# Fitting a small helical binder to Cse2/CasB

How does a small protein grip a surface that is both greasy and positively charged? On this face of Cse2/CasB, a type I-E CRISPR-associated protein from Pseudonocardiaceae, leucines and alanines lie among arginines and histidines. A binder has to cover the nonpolar surface without stranding the polar groups around it. All structures and outcomes here come from computation, and none has been measured.

The target sequence, possibly a single domain: MTETTAAPTPAWDVVASRITRIQHGYLNDRSDSVAALARLRRAAGKEPGAVFDIFEHTLAEEFSHGWNREEVSYEEAAAHHAMTLYAVHQQSSRTGMHQPGARLGRSIRKLHTGDSIKPTDPIARRFTMLGTSGDFRELTHHLRGVVQLLRAARVPLDYGLLTRQLITWQHVGGPDRVRPIWGRDFHLAPAKPQPQTDSKQNTRD

The starting 71-residue minibinder: MKRRSDGLTPEEERELDELMRELYEIWASGEDSETFEEEFWKLLESDLDELTYEEQLKYMKSVLEYKKKRR

In silico complex, binder last:
Amino acid sequence: MTETTAAPTPAWDVVASRITRIQHGYLNDRSDSVAALARLRRAAGKEPGAVFDIFEHTLAEEFSHGWNREEVSYEEAAAHHAMTLYAVHQQSSRTGMHQPGARLGRSIRKLHTGDSIKPTDPIARRFTMLGTSGDFRELTHHLRGVVQLLRAARVPLDYGLLTRQLITWQHVGGPDRVRPIWGRDFHLAPAKPQPQTDSKQNTRD
Amino acid sequence: MKRRSDGLTPEEERELDELMRELYEIWASGEDSETFEEEFWKLLESDLDELTYEEQLKYMKSVLEYKKKRR
Repeated sequence: MTETTAAPTPAWDVVASRITRIQHGYLNDRSDSVAALARLRRAAGKEPGAVFDIFEHTLAEEFSHGWNREEVSYEEAAAHHAMTLYAVHQQSSRTGMHQPGARLGRSIRKLHTGDSIKPTDPIARRFTMLGTSGDFRELTHHLRGVVQLLRAARVPLDYGLLTRQLITWQHVGGPDRVRPIWGRDFHLAPAKPQPQTDSKQNTRD
Repeated sequence: MKRRSDGLTPEEERELDELMRELYEIWASGEDSETFEEEFWKLLESDLDELTYEEQLKYMKSVLEYKKKRR
């Protein structure tokens, strides 16, 4: 192994890179990308590590801790759900549904028409169920329903950021770190861009 | 149009997509029954992609039947 001075690639950056590559192929009707998304979609309801024909997408050295190859890691579980849910989200769309910067709470809020939202509004009820999930399996189950809404509305999502947040959720105290972020993005007006960020080229992905 | 590797014809894919968007629009209006919302949500959390075209179509149409019910 060539240990370099470069830091290891984070698991969520590997997932985002794989999704970007598959998305490009899918939008250009490459048969291998279409077939890959079909396999990934069918695995969305399955347990991480249980679906052999998607392992080239859901496994990586960056998802594994070399000291333990006998259990599904948090990174592997997050990659499984992010990759399979992306495949569900992208089906039938001619625009990319993976979009860096499309934060979950904001994307879900876009499903509500109107400027004010009440707890009894349909999307607010589903957002509450998502945010009050008692464990990771419940979270990913509700997340599947939310992704289907995003698909129907053609609202994109950042699946790299989602992967990061799913990894964080699985750690002790993780839900308490993630829920407020989703909550602020859902309830509060979007933060305005700072002018000094204009010195960099755009990233329109 | 060519058959995609998921086994659907382009027409079947378009038809399922159009029906899902119809269900979404009913849901987004907020004007339908709690029963419709519950059945739609069950559909959204189900393993739709493991179903055949005919099974998906039948399931989506069954959910559509709730759009006028009152609770």

Each mutant is made from the template, the best design so far, and compared with it. Mutations are always in the binder, and the residues they contact are the target's.

1. What does p.Arg4Ile + p.Glu13Val + p.Glu38Leu + p.Glu45Lys do? Arg4 grazes target Tyr26 and Val34, Glu13 hydrogen-bonds to Gln91 and Ser92, Glu38 brushes Arg126, and Glu45 hydrogen-bonds to His141 and His142. The combination is expected to reduce affinity and is dropped. Val13 and Lys45 still pack but make no hydrogen bonds, and removing acids probably suits this basic surface poorly.

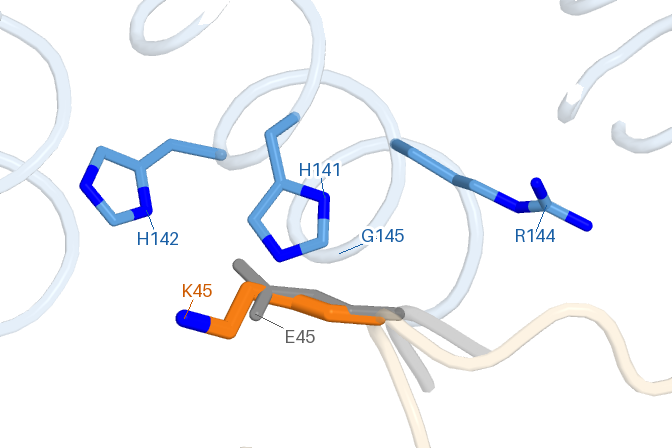
Position 45 with p.Glu45Lys near target His141 and His142, with the old side chain gray, the new one orange and target residues blue. Dashes in these pictures mark polar contacts in a single prediction; the discussion ignores those that don't recur across predictions.

2. How much does side-chain length matter in p.Glu37Asp? Glu37, on the binder's second helix, forms salt bridges with target Arg125 and Arg126. The result is a large predicted loss, so glutamate stays. No reliable binding pose emerges. Aspartate keeps the charge but is one methylene shorter, which suggests that reach matters here.

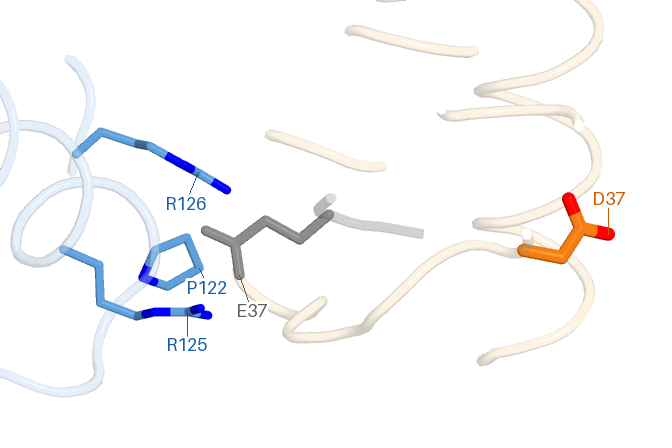
The p.Glu37Asp mutant overlaid on the template's pose, near target Arg125 and Arg126.

3. How does p.Asp17His + p.Tyr24Leu + p.Glu34Gln + p.Glu50Asn fare? Asp17 pairs with target Arg154, Tyr24 rests on Leu111, Leu149, Ala152 and Ala153, and Glu50 pairs with Lys46. Glu34 has no lasting partner. The calculation disfavors this mutant, and the template stands. The binder shifts, with His17 hydrogen-bonding to the Ala152 backbone and Leu24 lying on Gln148 and Leu149. Lost salt bridges and thinner nonpolar coverage may both contribute.

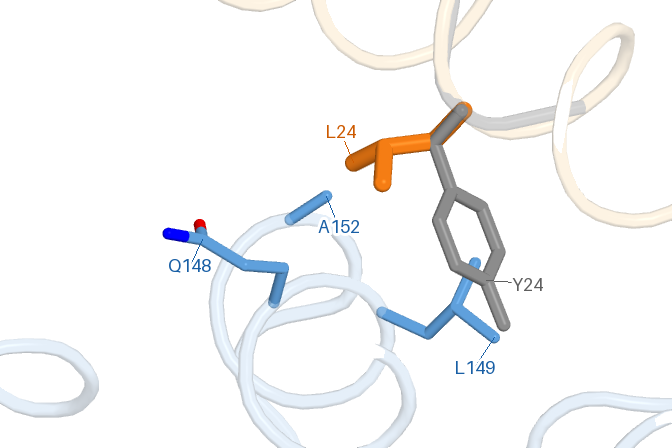
The p.Tyr24Leu site beside target Gln148, Leu149 and Ala152, with the old binder overlaid on the new pose.

4. What happens when p.Arg21Lys trades one base for another? Arg21, on the first helix, sits near the like charge of target Arg154. Predicted affinity is essentially unchanged, and arginine is retained. Lys21 only skims Ala152, so neither side chain seems to contribute much.

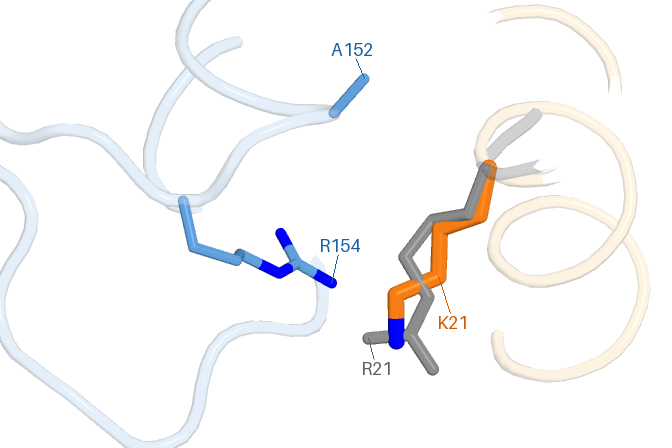
The p.Arg21Lys mutation near target Ala152 and Arg154.

5. And when p.Asp47Leu makes a loop residue nonpolar? Asp47 forms a salt bridge with target Arg144. The calculation has no real preference, so the template is kept. Leu47 lightly touches the target's Ala44, Gly45 and Arg144. The ion pair appears dispensable, perhaps because water competes for it.

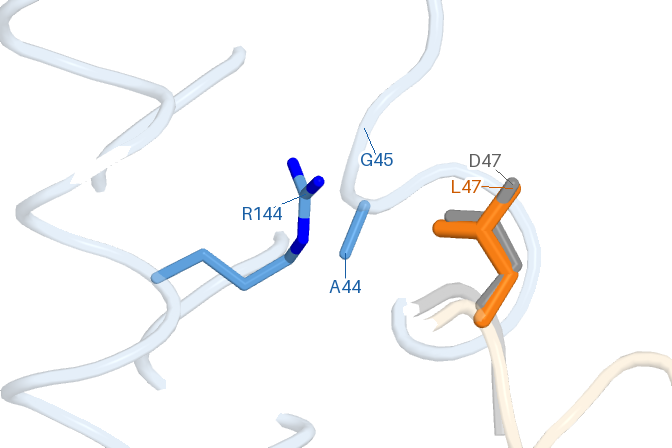
The p.Asp47Leu mutation beside target Ala44, Gly45 and Arg144.

6. What does a ring do in p.Glu45Tyr? Glu45, at the end of the second helix, hydrogen-bonds to target His141 and His142. The mutation is expected to enhance affinity, and this mutant becomes the template. Tyr45 packs against His141, Arg144 and Gly145 and hydrogen-bonds to the backbone of His141 and Gly145. Glycine leaves the target helix exposed, plausibly making room for a flat ring with a polar tip.

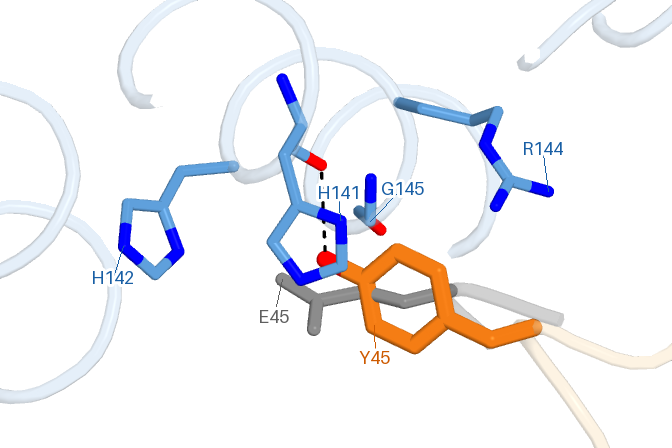
The p.Glu45Tyr mutation against target His141, Arg144 and Gly145.

7. Does one methyl group register in p.Ala28Gly? Ala28, on the first helix, has only a glancing contact with target Pro122. The mutant is predicted to bind worse and is set aside. Gly28 makes the same faint contact, so the contacts explain little. Glycine's flexibility may destabilize the helix.

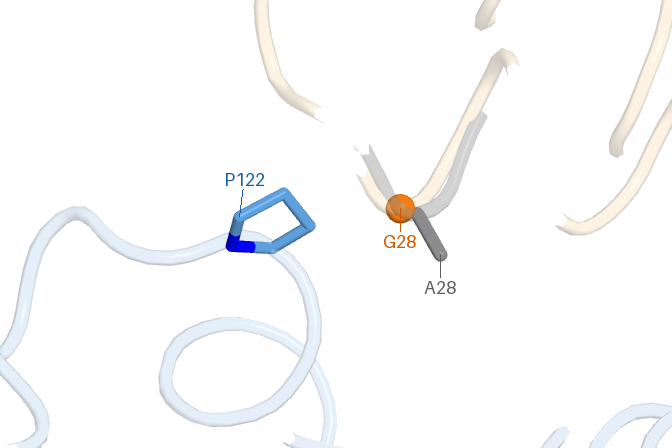
The p.Ala28Gly mutation next to target Pro122.

8. What does p.Tyr45Phe reveal about the hydroxyl? Tyr45 both packs on the target helix and hydrogen-bonds to its backbone at His141 and Gly145. Removing the hydroxyl brings a predicted loss, so tyrosine stays. Phe45 packs on the same residues without those bonds, implying that the polar tip is part of tyrosine's advantage.

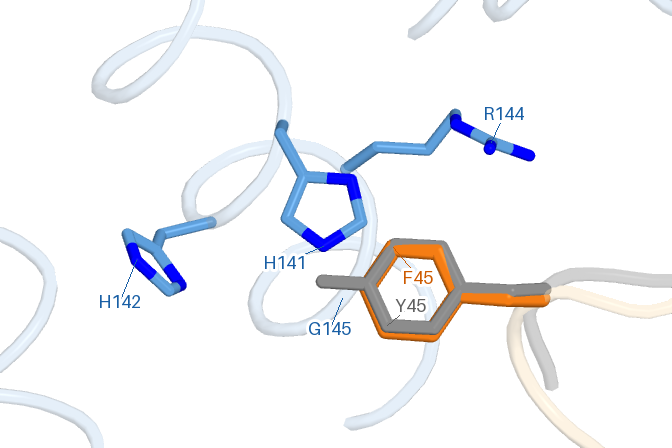
The p.Tyr45Phe mutation against target His141, Arg144 and Gly145.

9. Where does p.Glu13Trp + p.Tyr24Phe + p.Ala28Lys + p.Asp49Ala lead? In the template, Glu13 packs on target Ser92, while Tyr24 hydrogen-bonds to the Leu111 backbone and covers Leu149, Ala152 and Ala153. Ala28 grazes Pro122, and Asp49 pairs with target Arg41. The calculation favors the set, and all four mutations enter the template. Trp13 spreads over target Arg41, Gln91 and Ser92, and Phe24 packs on Leu111 as well as its old patch. Lys28 hydrogen-bonds to Thr113 and the Leu111 backbone, while Ala49 settles against target Arg42. Broader coverage is a likely reason, though no single mutation can be credited.

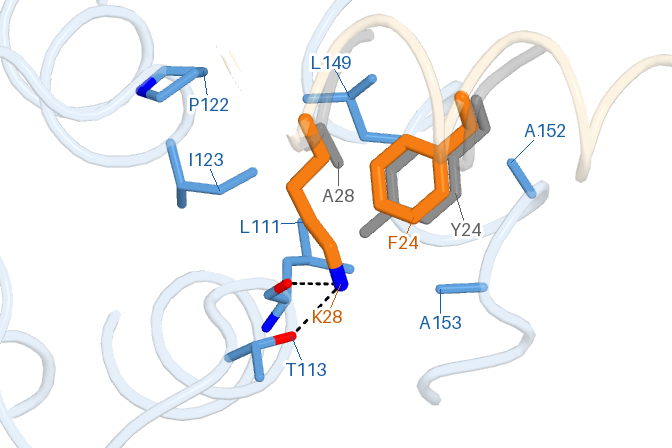
The p.Tyr24Phe + p.Ala28Lys mutations among target Leu111, Thr113, Ile123 and Leu149.

10. What comes of p.Asp17Gln + p.Lys28Arg + p.Leu44Arg + p.Tyr45Leu? Asp17 now bonds with target Ser92, Arg151 and Arg154, and Lys28 with Leu111 and Thr113. Leu44 packs on Gln148, and Tyr45 on His141, Arg144 and Gly145. Predicted affinity falls sharply, and the mutant is discarded. It has no dependable pose, possibly because it adds positive charge against a basic surface while giving up the tyrosine ring.

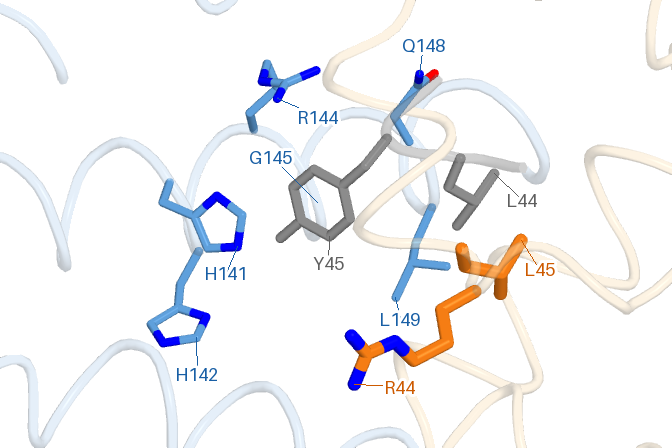
The p.Tyr45Leu + p.Leu44Arg mutations overlaid on the template's pose, near target His141, Gly145 and Gln148.

11. How is p.Arg3Lys + p.Phe24Tyr + p.Glu37Asp + p.Leu44Phe received? Arg3 pairs with target Asp29, Phe24 covers the patch around Leu149, Glu37 pairs with Arg125, and Leu44 meets Gln148. The set is strongly disfavored by the calculation and goes no further. Its placement is uncertain. Asp37 is a suspect, having caused a large predicted loss alone, but the others may contribute.

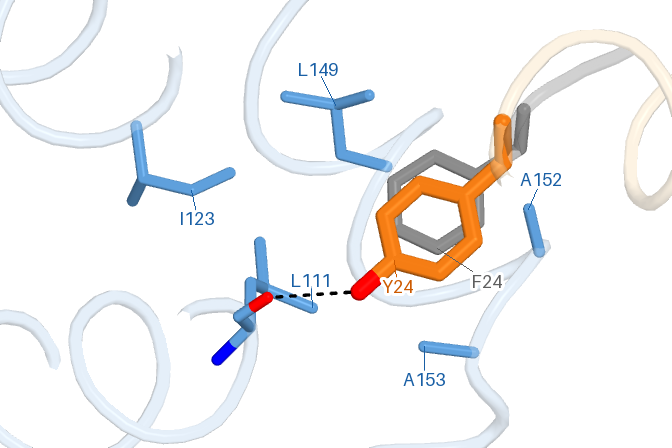
The p.Phe24Tyr mutation near target Leu111, Leu149, Ala152 and Ala153.

12. What about the small, polar side chain of p.Leu44Ser? Leu44, on the second helix, packs on target Gln148 and shares a backbone hydrogen bond with it. This mutant is predicted to bind far worse, so leucine remains. No convincing complex forms. Serine could still offer the same backbone, so leucine's nonpolar bulk probably matters, either at the interface or in the binder's own fold.

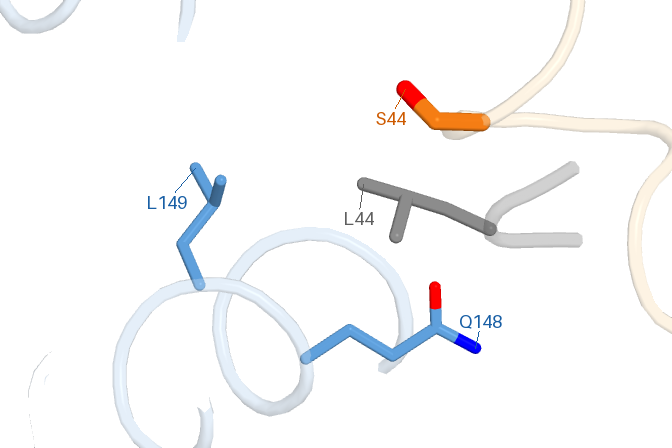
The p.Leu44Ser mutation beside target Gln148 and Leu149.

13. What is the effect of p.Arg3Lys + p.Asp17Glu + p.Phe24Ser + p.Leu44Ala? Arg3 pairs with target Asp29 and Asp17 with Arg151 and Arg154, while Phe24 and Leu44 pack around Leu149 and Gln148, respectively. A steep predicted loss leaves the template in place. The pose is unresolved. Shrinking both nonpolar residues is a plausible cause, so this says little about glutamate at 17.

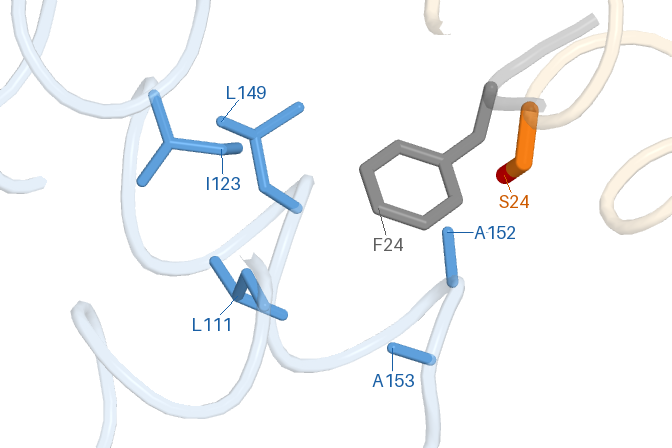
The p.Phe24Ser mutation overlaid on the template's pose, facing target Leu111, Leu149 and Ala153.

14. How does p.Asp17Tyr sit with the target? Asp17, on the first helix, hydrogen-bonds to target Ser92 and forms salt bridges with Arg151 and Arg154. The mutation is expected to reduce affinity greatly and is not kept. The binder can no longer be placed with confidence. A bulky, neutral ring presumably cannot replace a compact carboxylate between arginines.

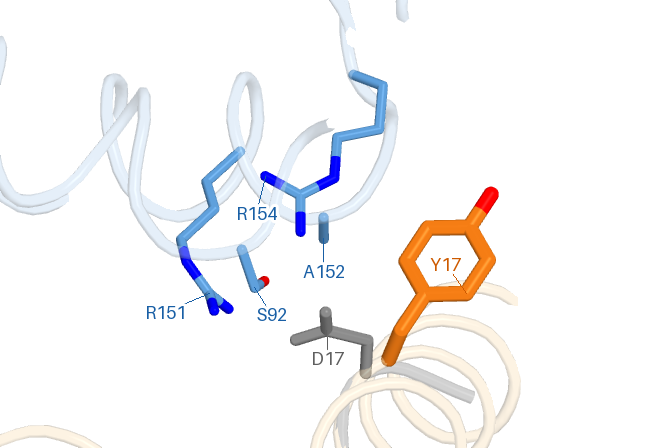
The p.Asp17Tyr mutant overlaid on the template's pose, near target Ser92, Arg151 and Arg154.

15. What follows from p.Asp17Gln + p.Phe40His + p.Ala49Leu + p.Glu50Gln? Asp17 engages target Arg151 and Arg154, and Phe40 rests on Leu149. Ala49 contacts target Arg42, which Glu50 just brushes. The calculation heavily disfavors the mutant, and the template holds. No trustworthy pose is found. Neutralizing position 17 and placing a polar ring against leucine could each be costly.

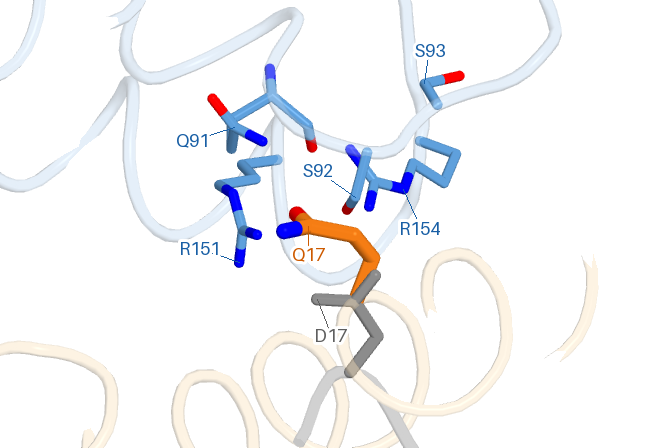
The p.Asp17Gln mutation overlaid on the template's pose, near target Ser92, Arg151 and Arg154.

16. What does p.Arg3Lys do alone? Arg3, in the binder's N-terminal tail, packs on target Tyr26 and Val34 and pairs with Asp29. Predicted binding is about the same, and arginine stays. Lys3 finds no stable partner, so these tail contacts seem to be worth little. This mutation is therefore unlikely to explain mutants 11 and 13.

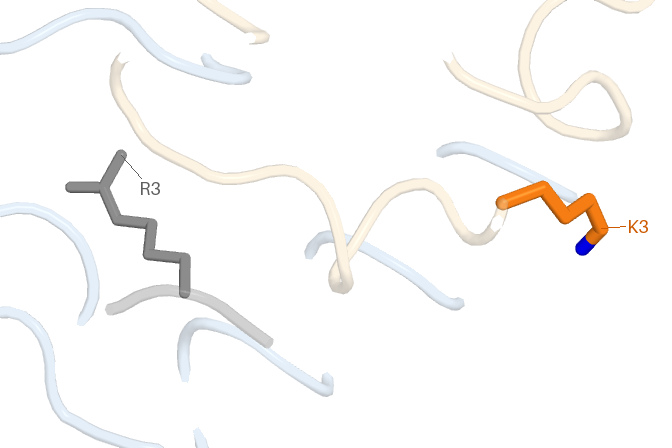
The p.Arg3Lys site, with the old binder overlaid on the new pose and no target residue close enough to draw.

17. How does p.Phe24Leu + p.Trp27Phe + p.Glu37Tyr + p.Ala49Glu compare? Phe24 covers target Leu111, Leu149, Ala152 and Ala153, and Trp27 lies on Pro122, Ile123, Arg126 and Leu149. Glu37 pairs with Arg125, and Ala49 touches target Arg42. The outcome is a predicted loss, and the mutant is passed over. Phe27 keeps tryptophan's partners and Glu49 pairs with target Arg41, but Leu24 reaches only the alanines, which may be the cost. Tyr37 packs on Arg125 and hydrogen-bonds to Arg126, consistent with reach mattering there even without charge.

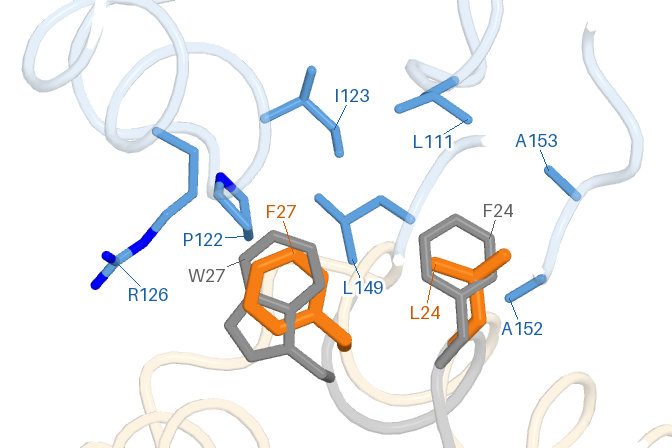
The p.Trp27Phe + p.Phe24Leu mutations against target Pro122, Ile123, Leu149 and Ala152.

18. What does p.Arg3Tyr + p.Ser5Trp + p.Phe24Tyr + p.Lys28Arg bring? Arg3 pairs with target Asp29, and Ser5 hydrogen-bonds to the target's Val34 backbone. Phe24 and Lys28 both meet Leu111, with Lys28 also touching Thr113 and Ile123. The mutant is predicted to bind much worse and is not adopted. The binder shifts and its tail loses most of its contact. Tyr24 no longer packs on Leu111, and Arg28 keeps lysine's hydrogen bonds but leaves Ile123. Several lost contacts probably add up.

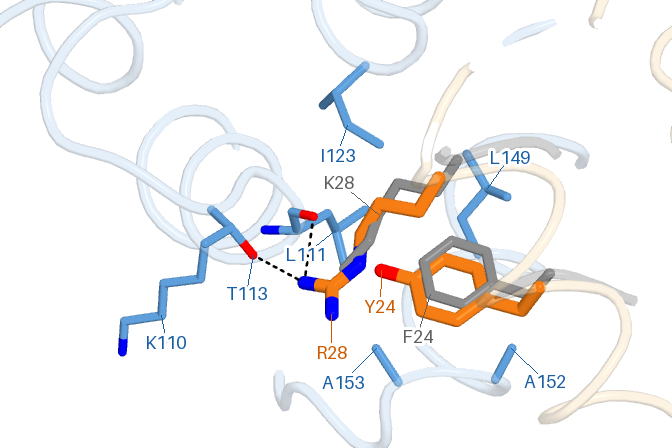
The p.Phe24Tyr + p.Lys28Arg mutations near target Leu111, Thr113, Ile123 and Leu149.

The best design overall is mutant 9, which carries p.Glu13Trp + p.Tyr24Phe + p.Ala28Lys + p.Glu45Tyr + p.Asp49Ala. It has a confidently modelled interface and is predicted to bind far better than the starting design.

Its sequence: MKRRSDGLTPEEWRELDELMRELFEIWKSGEDSETFEEEFWKLLYSDLAELTYEEQLKYMKSVLEYKKKRR

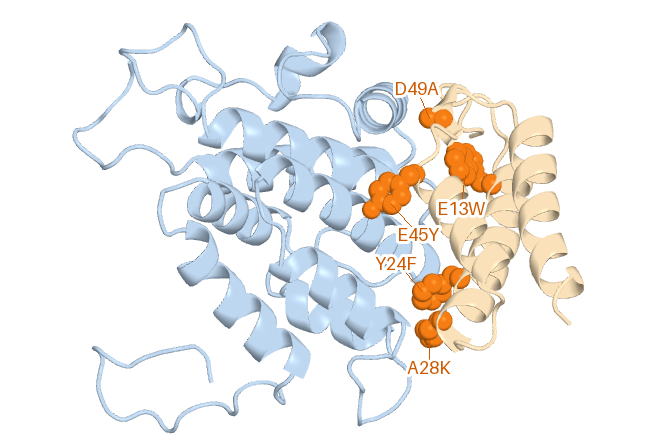
The final complex, with the target pale blue, the binder pale orange and side chains that differ from the start as orange spheres.

What does this target want? The predictions favor a nonpolar center, with binder Phe24, Trp27, Phe40 and Trp41 gathered around target Leu149, and Leu44 against target Gln148. Beside it, they favor tyrosine at binder position 45, its ring on the target helix and its hydroxyl available to the backbone. Facing the target's arginines, they favor aspartate at 17 and the longer glutamate at 37.

The binder's Trp13, Phe24, Lys28 and Ala49 are favored as a group, with their individual shares unknown. Positions 3, 21 and 47 tolerate the substitutions tried, so not every modelled salt bridge is important.

The calculations argue against serine at 44, aspartate at 37, tyrosine at 17, glycine at 28 and phenylalanine at 45. On the weaker evidence of combined mutations, they also disfavor shrinking the ring at 24 or stripping acids from the face that meets this arginine-rich site.